Designing a minibinder against a CHRD domain-containing protein

The target, a CHRD domain-containing protein from Gammaproteobacteria: MDILRKVLLISLVFLVQNAEAKYFTDYSSGVTINRIHAHSGGGVTLHITGEVTNLDNCLVTERVHIRADLVGSKNLIAHAMMAFASGKKVGLHASGCEIIPFWGGTHLTPIINNLWVYN

The starting binder, 91 residues long: SREEQLEEAREILAELREQFPDNPELRPLMDMFEMNLRAADQMVVDFYNPPPGVPPKTREQLDNQIGQALTPILFALLRHVAAAEAAAHHQ

Modelled complex:
Amino acid sequence: MDILRKVLLISLVFLVQNAEAKYFTDYSSGVTINRIHAHSGGGVTLHITGEVTNLDNCLVTERVHIRADLVGSKNLIAHAMMAFASGKKVGLHASGCEIIPFWGGTHLTPIINNLWVYN
Amino acid sequence: SREEQLEEAREILAELREQFPDNPELRPLMDMFEMNLRAADQMVVDFYNPPPGVPPKTREQLDNQIGQALTPILFALLRHVAAAEAAAHHQ
């Protein structure tokens, strides 16, 4: 079997179809955003301080990523910016872990798909 | 098992390095694949020996985490290997 076919088959073996959204922070408490890093591709990384549950067991817990191609990413980013500017805590759900190329490493970073702001 | 699939993936990486030893587009992808395989190996180690205070994962959680680590780099490799083979056949 040629190498192209082998790479295809192993890719299908590892394909993940349904990453369930899970609490990354506890619902009754939140974390503080201490830095927002906007990437040229449209994604945003939030650096956070506080306790996390990290139910997906990602390797990185001090920062989380909002993908550019997430439906609703602009709304998540807007709420993150408002929380950052006002000093309010946020709660987070994550749906799996990904390597973010701009960091140059293999560290799996939580991908968030839900964000709420505490008053 | 995911452990057997990771071994097969390491064999595929070795074959990729042998077939494309001097390809500047593929070399960084193969290096990233190796790094992500090492991360996946650590996930397996931690599954069987969870660090203190870390809840045990289910097999499903482990399998999903490994898939998330490898899927993007494997599809990037797929695209670039396909392009490299197509270029070779059109010359």
């Amino acid at each position: 079997m040629d190498i192209l076919r082998k790479v295809l088959l192993i890719s299908l073996v590892f394909l993940v179809q349904n990453a369930e959204a899970k609490y990354f922070t506890d619902y009754s408490s939140g974390v503080t955003i201490n830095r927002i890093h906007a990437h040229s591709g449209g994604g945003v990384t939030l650096h956070i301080t506080g306790e996390v549950t990290n139910l997906d067991n990602c390797l990185v817990t001090e920062r989380v990523h909002i993908r550019a191609d997430l439906v609703g990413s602009k709304n998540l980013i807007a709420h993150a910016m408002m929380a950052f500017a006002s000093g309010k805590k946020v709660g987070l759900h994550a749906s799996g872990c990904e390597i973010i190329p701009f960091w140059g490493g293999t560290h799996l970073t939580p991908i968030i798909n839900n964000l709420w702001v505490y008053n | 098992s995911r452990e057997e699939q990771l071994e097969e993936a390491r064999e595929i990486l070795a074959e990729l390095r042998e077939q494309f030893p001097d390809n500047p587009e593929l070399r960084p992808l193969m290096d990233m694949f190796e790094m992500n395989l090492r991360a996946a190996d650590q996930m397996v180690v931690d599954f069987y020996n969870p660090p203190p205070g870390v809840p045990p994962k289910t097999r499903e959680q482990l399998d999903n985490q490994i898939g998330q680590a490898l899927t993007p780099i494997l599809f990037a490799l797929l695209r670039h290997v396909a392009a490299a083979e197509a270029a070779a056949h059109h010359q």

The site has two parts. One is a largely hydrophobic target helix running from I3 to F14, contacted by binder helices 1 and 3. The other is a patch of target strand and loops, including N57, G96 to I99 and G104 to L108, contacted by binder helices 2 and 3.

All structures and binding outcomes here come from computation, not experiment. Each candidate carries mutations in the binder and is compared with the template, the best design up to that point.

1. Is A9V/M35E predicted to be a better binder, a worse one or equivalent? Worse, and the model cannot place it reliably. In the template, A9 on helix 1 only grazes target I10 and F14, while M35 on helix 2 rests against target T106. Valine adds a branch that helices tolerate less well, and glutamate replaces a nonpolar contact with a charge. Either could be responsible.

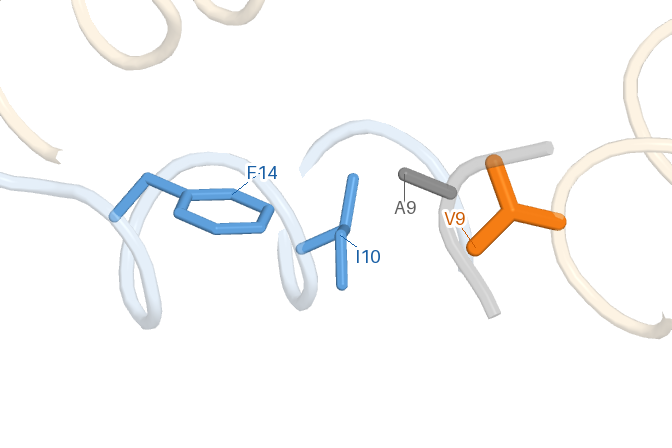
A9V beside target I10 and F14, with the old side chain in gray, the new one in orange and target residues in blue. Throughout, dashed lines are the polar contacts of just the one model drawn; the text goes by what most predictions agree on, which may be fewer bonds.

2. Is L16E/Q61S/L74F predicted to bind more strongly than the template? No, more weakly, with no dependable placement. Binder L16 lies against target I3 and V7, a greasy surface that probably suits glutamate poorly. Binder L74, on helix 3, fits against target I10, S11 and F14, where a rigid ring may be awkward. Binder Q61 has little contact to lose.

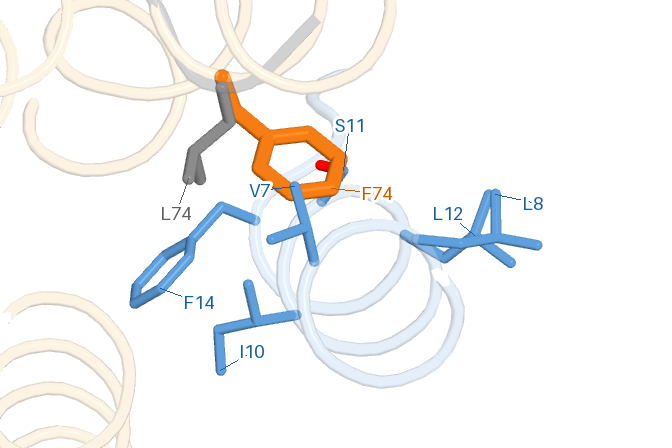
L74F with target V7, L8, I10, S11, L12 and F14.

3. Can M32E/M35N/K57I be regarded as beneficial for modelled binding? Yes, and this candidate becomes the template. On helix 2, M32 has no lasting contact with the target, whereas E32 lies against target P101. N35 gives up methionine's packing on target T106 and lightly brushes target I99 and G104 to T106. The binder's loop residue 57 stops touching target N57. Elsewhere, binder A69 gains target I99, while binder Q68 loses target G96 and its hydrogen bond to the target C97 backbone. A small polar residue may suit the glycine-rich target loop, but these mixed changes single out no one mutation.

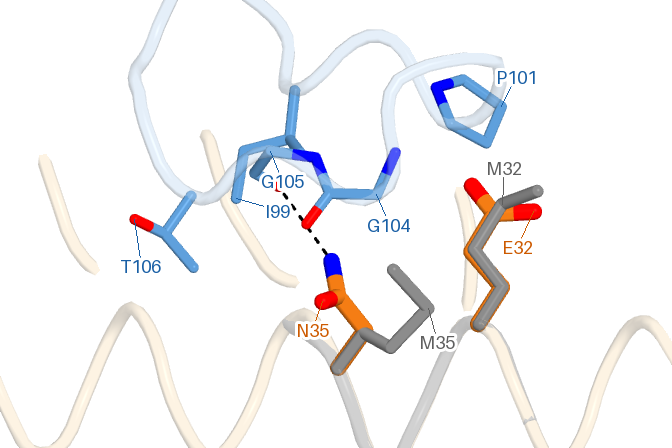
M35N and M32E with target I99, P101, G104, G105 and T106.

4. Would you expect I12A/E15W/N35T to bind more tightly or more loosely than the template? Much more loosely, by prediction, and no reliable complex emerges. Binder I12 covers target K6 and I10, and binder E15 touches target I3 while forming a salt bridge with target K6. Alanine shortens the first side chain, and tryptophan cannot supply the charge of the second. These losses seem likelier causes than replacing the lightly engaged N35.

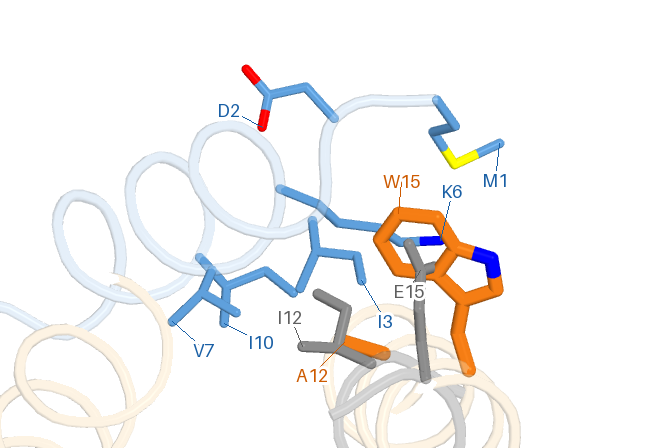
E15W and I12A near target I3, K6, V7 and I10.

5. What does E8D/Q68T/E85Q do to the predicted strength of the complex? It weakens it. Binder E8 leans on target I10, which the shorter aspartate hardly reaches. Q68 on helix 3 meets target C97, but threonine keeps no consistent contact. Binder E85 rests on target L4, whereas glutamine only skims target I3 and L4. Binder E32, Q65 and A69 also lose their contacts with target P101, L108 and I99, respectively. Reach appears to matter at positions 8 and 68, even for polar residues.

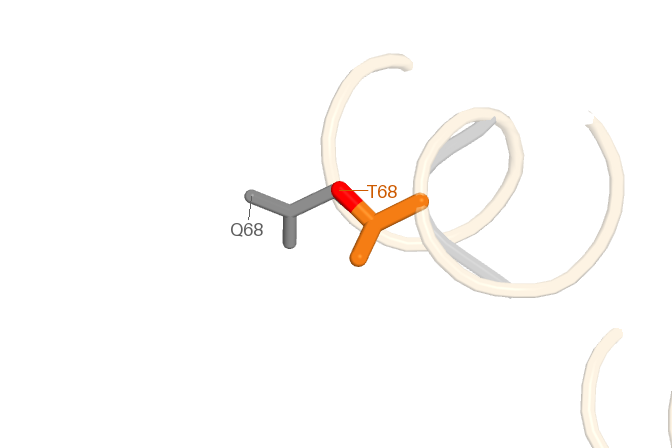
Q68T, with no target residue near enough to be drawn.

6. Does Q5E/A9V enhance predicted binding? No, it reduces it sharply and leaves the binder's position uncertain. Binder Q5 lies over target V13 and F14, so glutamate would put a charge against nonpolar side chains. A9V appears in a losing candidate again, perhaps because there is little room beside target I10 and F14, though it is never tested alone.

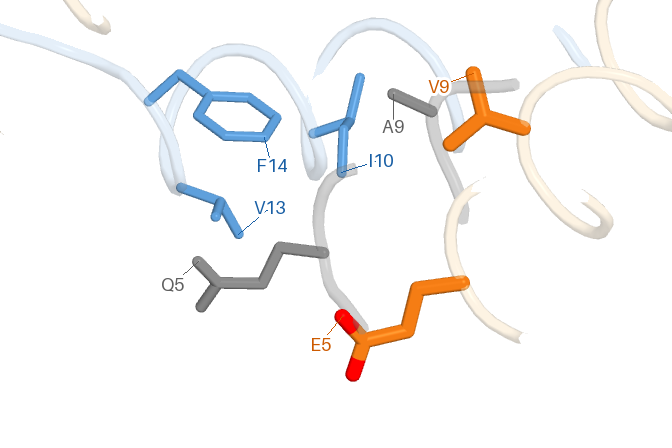
Q5E and A9V with target I10, V13 and F14.

7. Is I66K/L74F/L77H predicted to be better, worse or equivalent? Far worse, with no trustworthy docking. All these positions are on helix 3: I66 contacts target F14, L74 contacts target I10, S11 and F14, and L77 just reaches target V7. Lysine and histidine make this face more polar, which probably suits the hydrophobic target helix badly, and the ring at 74 may add strain.

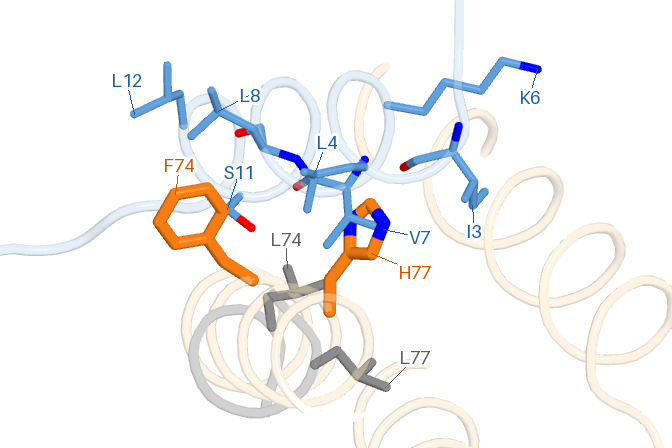
L74F and L77H near target V7, L8, S11 and L12.

8. Is I12A/N35E/V81E expected to be a stronger binder than the template? No, a far weaker one, which the model cannot position with confidence. Alanine again removes bulk from beside target K6 and I10. Glutamate replaces both N35, near the target's glycine-rich loop, and V81, which sits on target L4 at the far end of helix 3. Lost nonpolar cover at 12 and 81 is a plausible explanation.

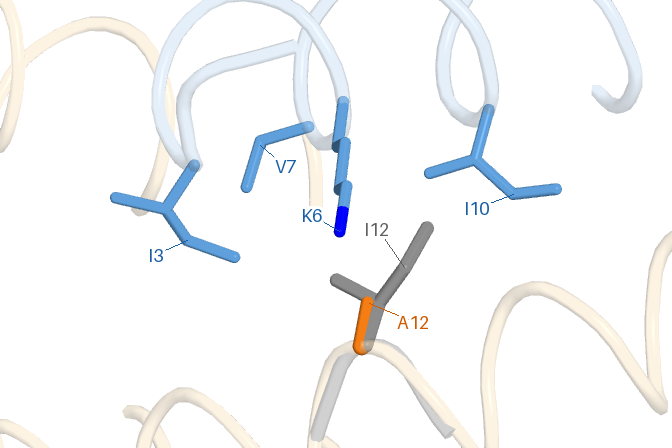
I12A with target I3, K6, V7 and I10.

9. Can Q68M/L74P be considered beneficial for predicted engagement of the target? No, it is highly detrimental, and the arrangement of the complex is unresolved. Proline lacks the backbone NH that a helix needs, so it probably distorts helix 3 just where L74 meets target I10, S11 and F14. That could mask any effect of methionine replacing Q68 beside target C97.

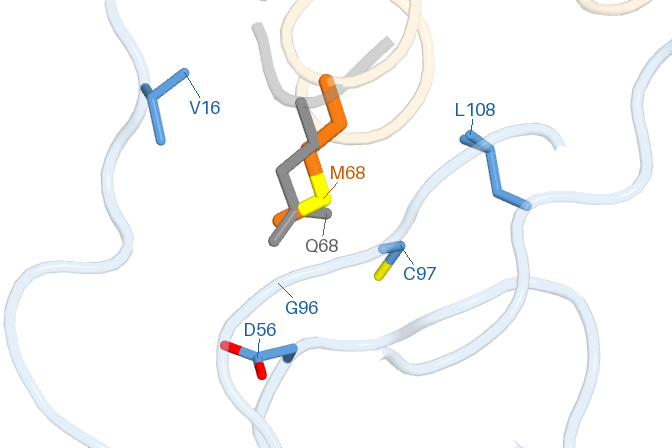
Q68M with target V16, D56, G96, C97 and L108.

10. Should we expect N36I/M43I/L78F to bind more tightly or more loosely? More loosely, according to the model. On helix 2, isoleucine at 36 barely keeps asparagine's contact with target I99, while isoleucine at 43 preserves the one with target L108. On helix 3, L78 spans target V7 and L8, but phenylalanine shifts to target L4 and L8. Binder P72 also loses target E98. Binder A9 gains target F14 and Q68 recovers its hydrogen bond to the target C97 backbone, apparently without making up for the losses.

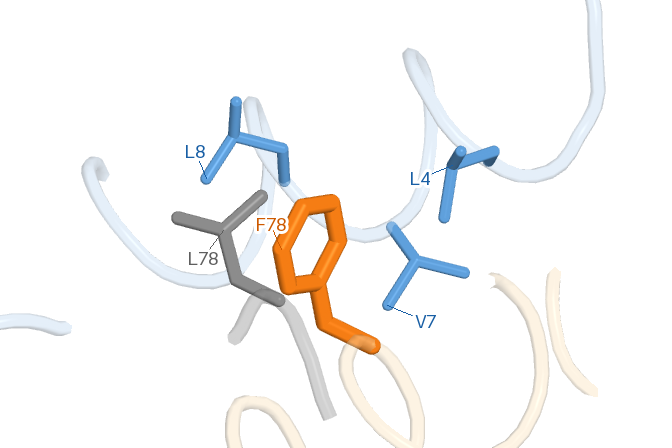
L78F with target L4, V7 and L8.

11. What does R2Y/Q5I/E32D do to the strength of the modelled complex? It weakens it greatly, leaving no credible placement. Binder R2 donates a hydrogen bond to the backbone of target V13 and lies against target F14, a combination tyrosine may not reproduce. Isoleucine changes the shape offered by Q5 to those same target residues, and aspartate shortens E32 beside target P101. Extra hydrophobicity near target F14 is evidently no guarantee of a gain.

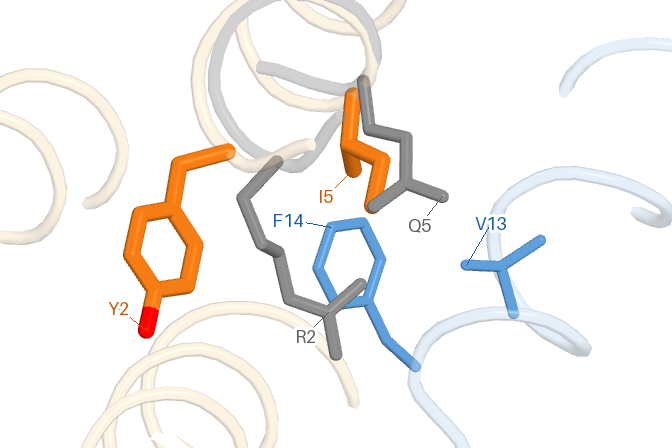
Q5I and R2Y with target V13 and F14.

12. Does L16T/Q68K enhance computed binding? No, it lowers it greatly, and the binder has no well-defined position. Threonine is smaller and more polar than L16, so it would probably cover target I3 and V7 less well. Lysine in place of Q68 brings a positive charge toward target C97 and its mostly uncharged neighbours. Both may contribute.

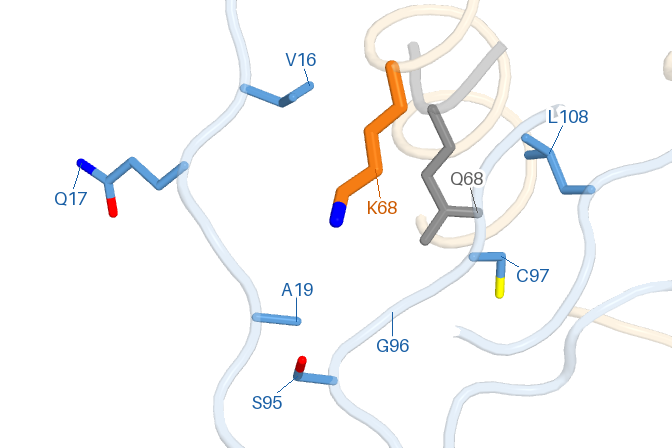
Q68K near target V16, G96, C97 and L108.

13. Is L16P/L77V/A82G predicted to be better, worse or equivalent? Much worse, again without a reliable complex. Proline replaces the leucine against target I3 and V7, valine shortens a residue that hardly reaches target V7, and glycine removes the methyl group resting on target L4. All are poorer helix formers than the residues they replace, so binder shape may suffer along with packing.

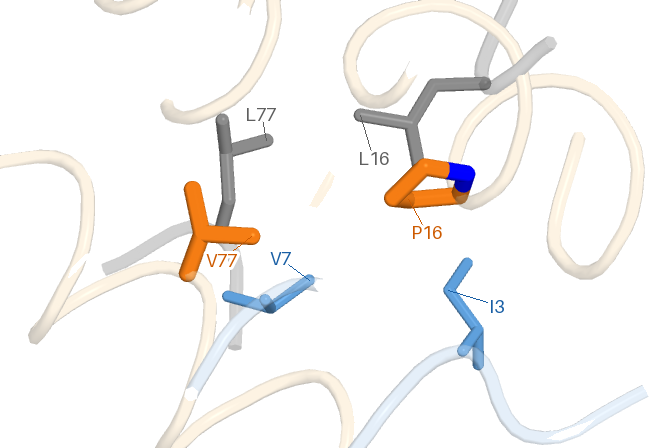
L16P and L77V with target I3 and V7.

14. Is L6W/L74V predicted to bind more strongly than the template? No, far more weakly, and its docking is uncertain. Binder L6 and L74 both touch target F14, with L74 also reaching target I10 and S11. Tryptophan may crowd this spot while valine leaves a gap. Candidates with phenylalanine, proline or valine at 74 all lose, which suggests a preference for leucine's shape, although each carries other mutations.

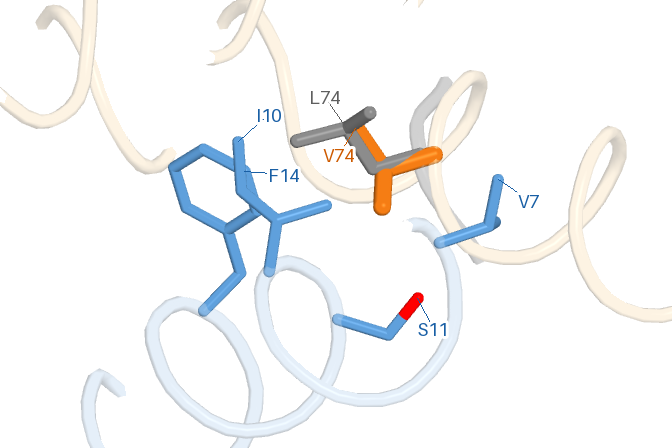
L74V with target V7, I10, S11 and F14.

15. Can Q68Y/V81F be regarded as beneficial for predicted binding? Yes, greatly, and it becomes the template. Where Q68 packs only against target C97, tyrosine spreads across target V16, G96, C97 and L108. Its broad ring plausibly links the two parts of the site in a way that threonine, methionine and lysine may not. F81 keeps valine's contact with target L4, using a larger nonpolar side chain. Binder F20 gains target I3, while binder E32 and A82 lose target P101 and L4, respectively. The contacts point toward Y68, but the gain belongs to the pair.

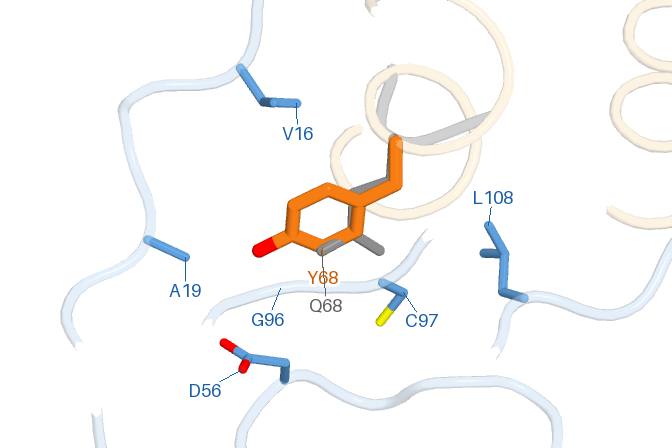
Q68Y with target V16, A19, D56, G96, C97 and L108.

16. Would you expect T71I/L78W to bind more tightly or more loosely than the template? More loosely, in the prediction. Binder T71 forms a hydrogen bond with the backbone of target F14. Isoleucine packs against target S11, F14 and L15 but has no hydroxyl to make that bond. Tryptophan at 78, like phenylalanine earlier, trades target V7 for L4 while keeping L8. Binder E8 and F20 also lose target I10 and I3, respectively. Added bulk seems a poor exchange for the hydrogen bond and leucine's fit.

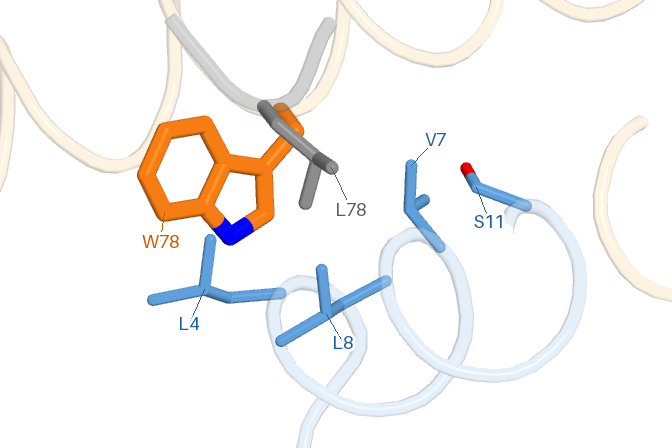
L78W with target L4, V7, L8 and S11.

The best design overall is candidate 15, which carries M32E/M35N/K57I/Q68Y/V81F. It has a confidently modelled interface and is predicted to bind far better than the starting design.

Its sequence: SREEQLEEAREILAELREQFPDNPELRPLMDEFENNLRAADQMVVDFYNPPPGVPPITREQLDNQIGYALTPILFALLRHFAAAEAAAHHQ

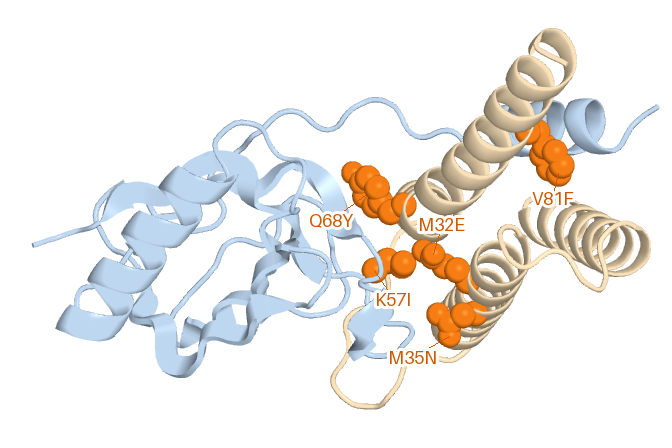
The whole final complex, with the target in pale blue, the binder in pale orange and side chains that differ from the start as orange spheres.

Because mutations always come in groups, the preferences at single positions are inferences. Along the target helix, the predictions favor closely fitted nonpolar side chains: binder L6, I66, L70 and L74 around target F14, I12 on target I10, L16 on target I3, L78 across target V7 and L8, and F81 on target L4. They also favor keeping the polar anchors, namely binder R2 and T71 bonded to the target backbone at V13 and F14, and binder E15 paired with target K6.

At the strand and loops, the predictions favor an aromatic ring at binder position 68, spanning target V16, G96, C97 and L108. Small polar residues sit alongside it: in the final model, binder N35 forms a hydrogen bond with the target G105 backbone and binder N36 rests on target I99.

The predictions argue against new charges facing the hydrophobic target helix, proline or glycine within the binder's helices, shorter side chains at binder positions 12, 16 and 74, and aromatic replacements for binder L6, L74 and L78.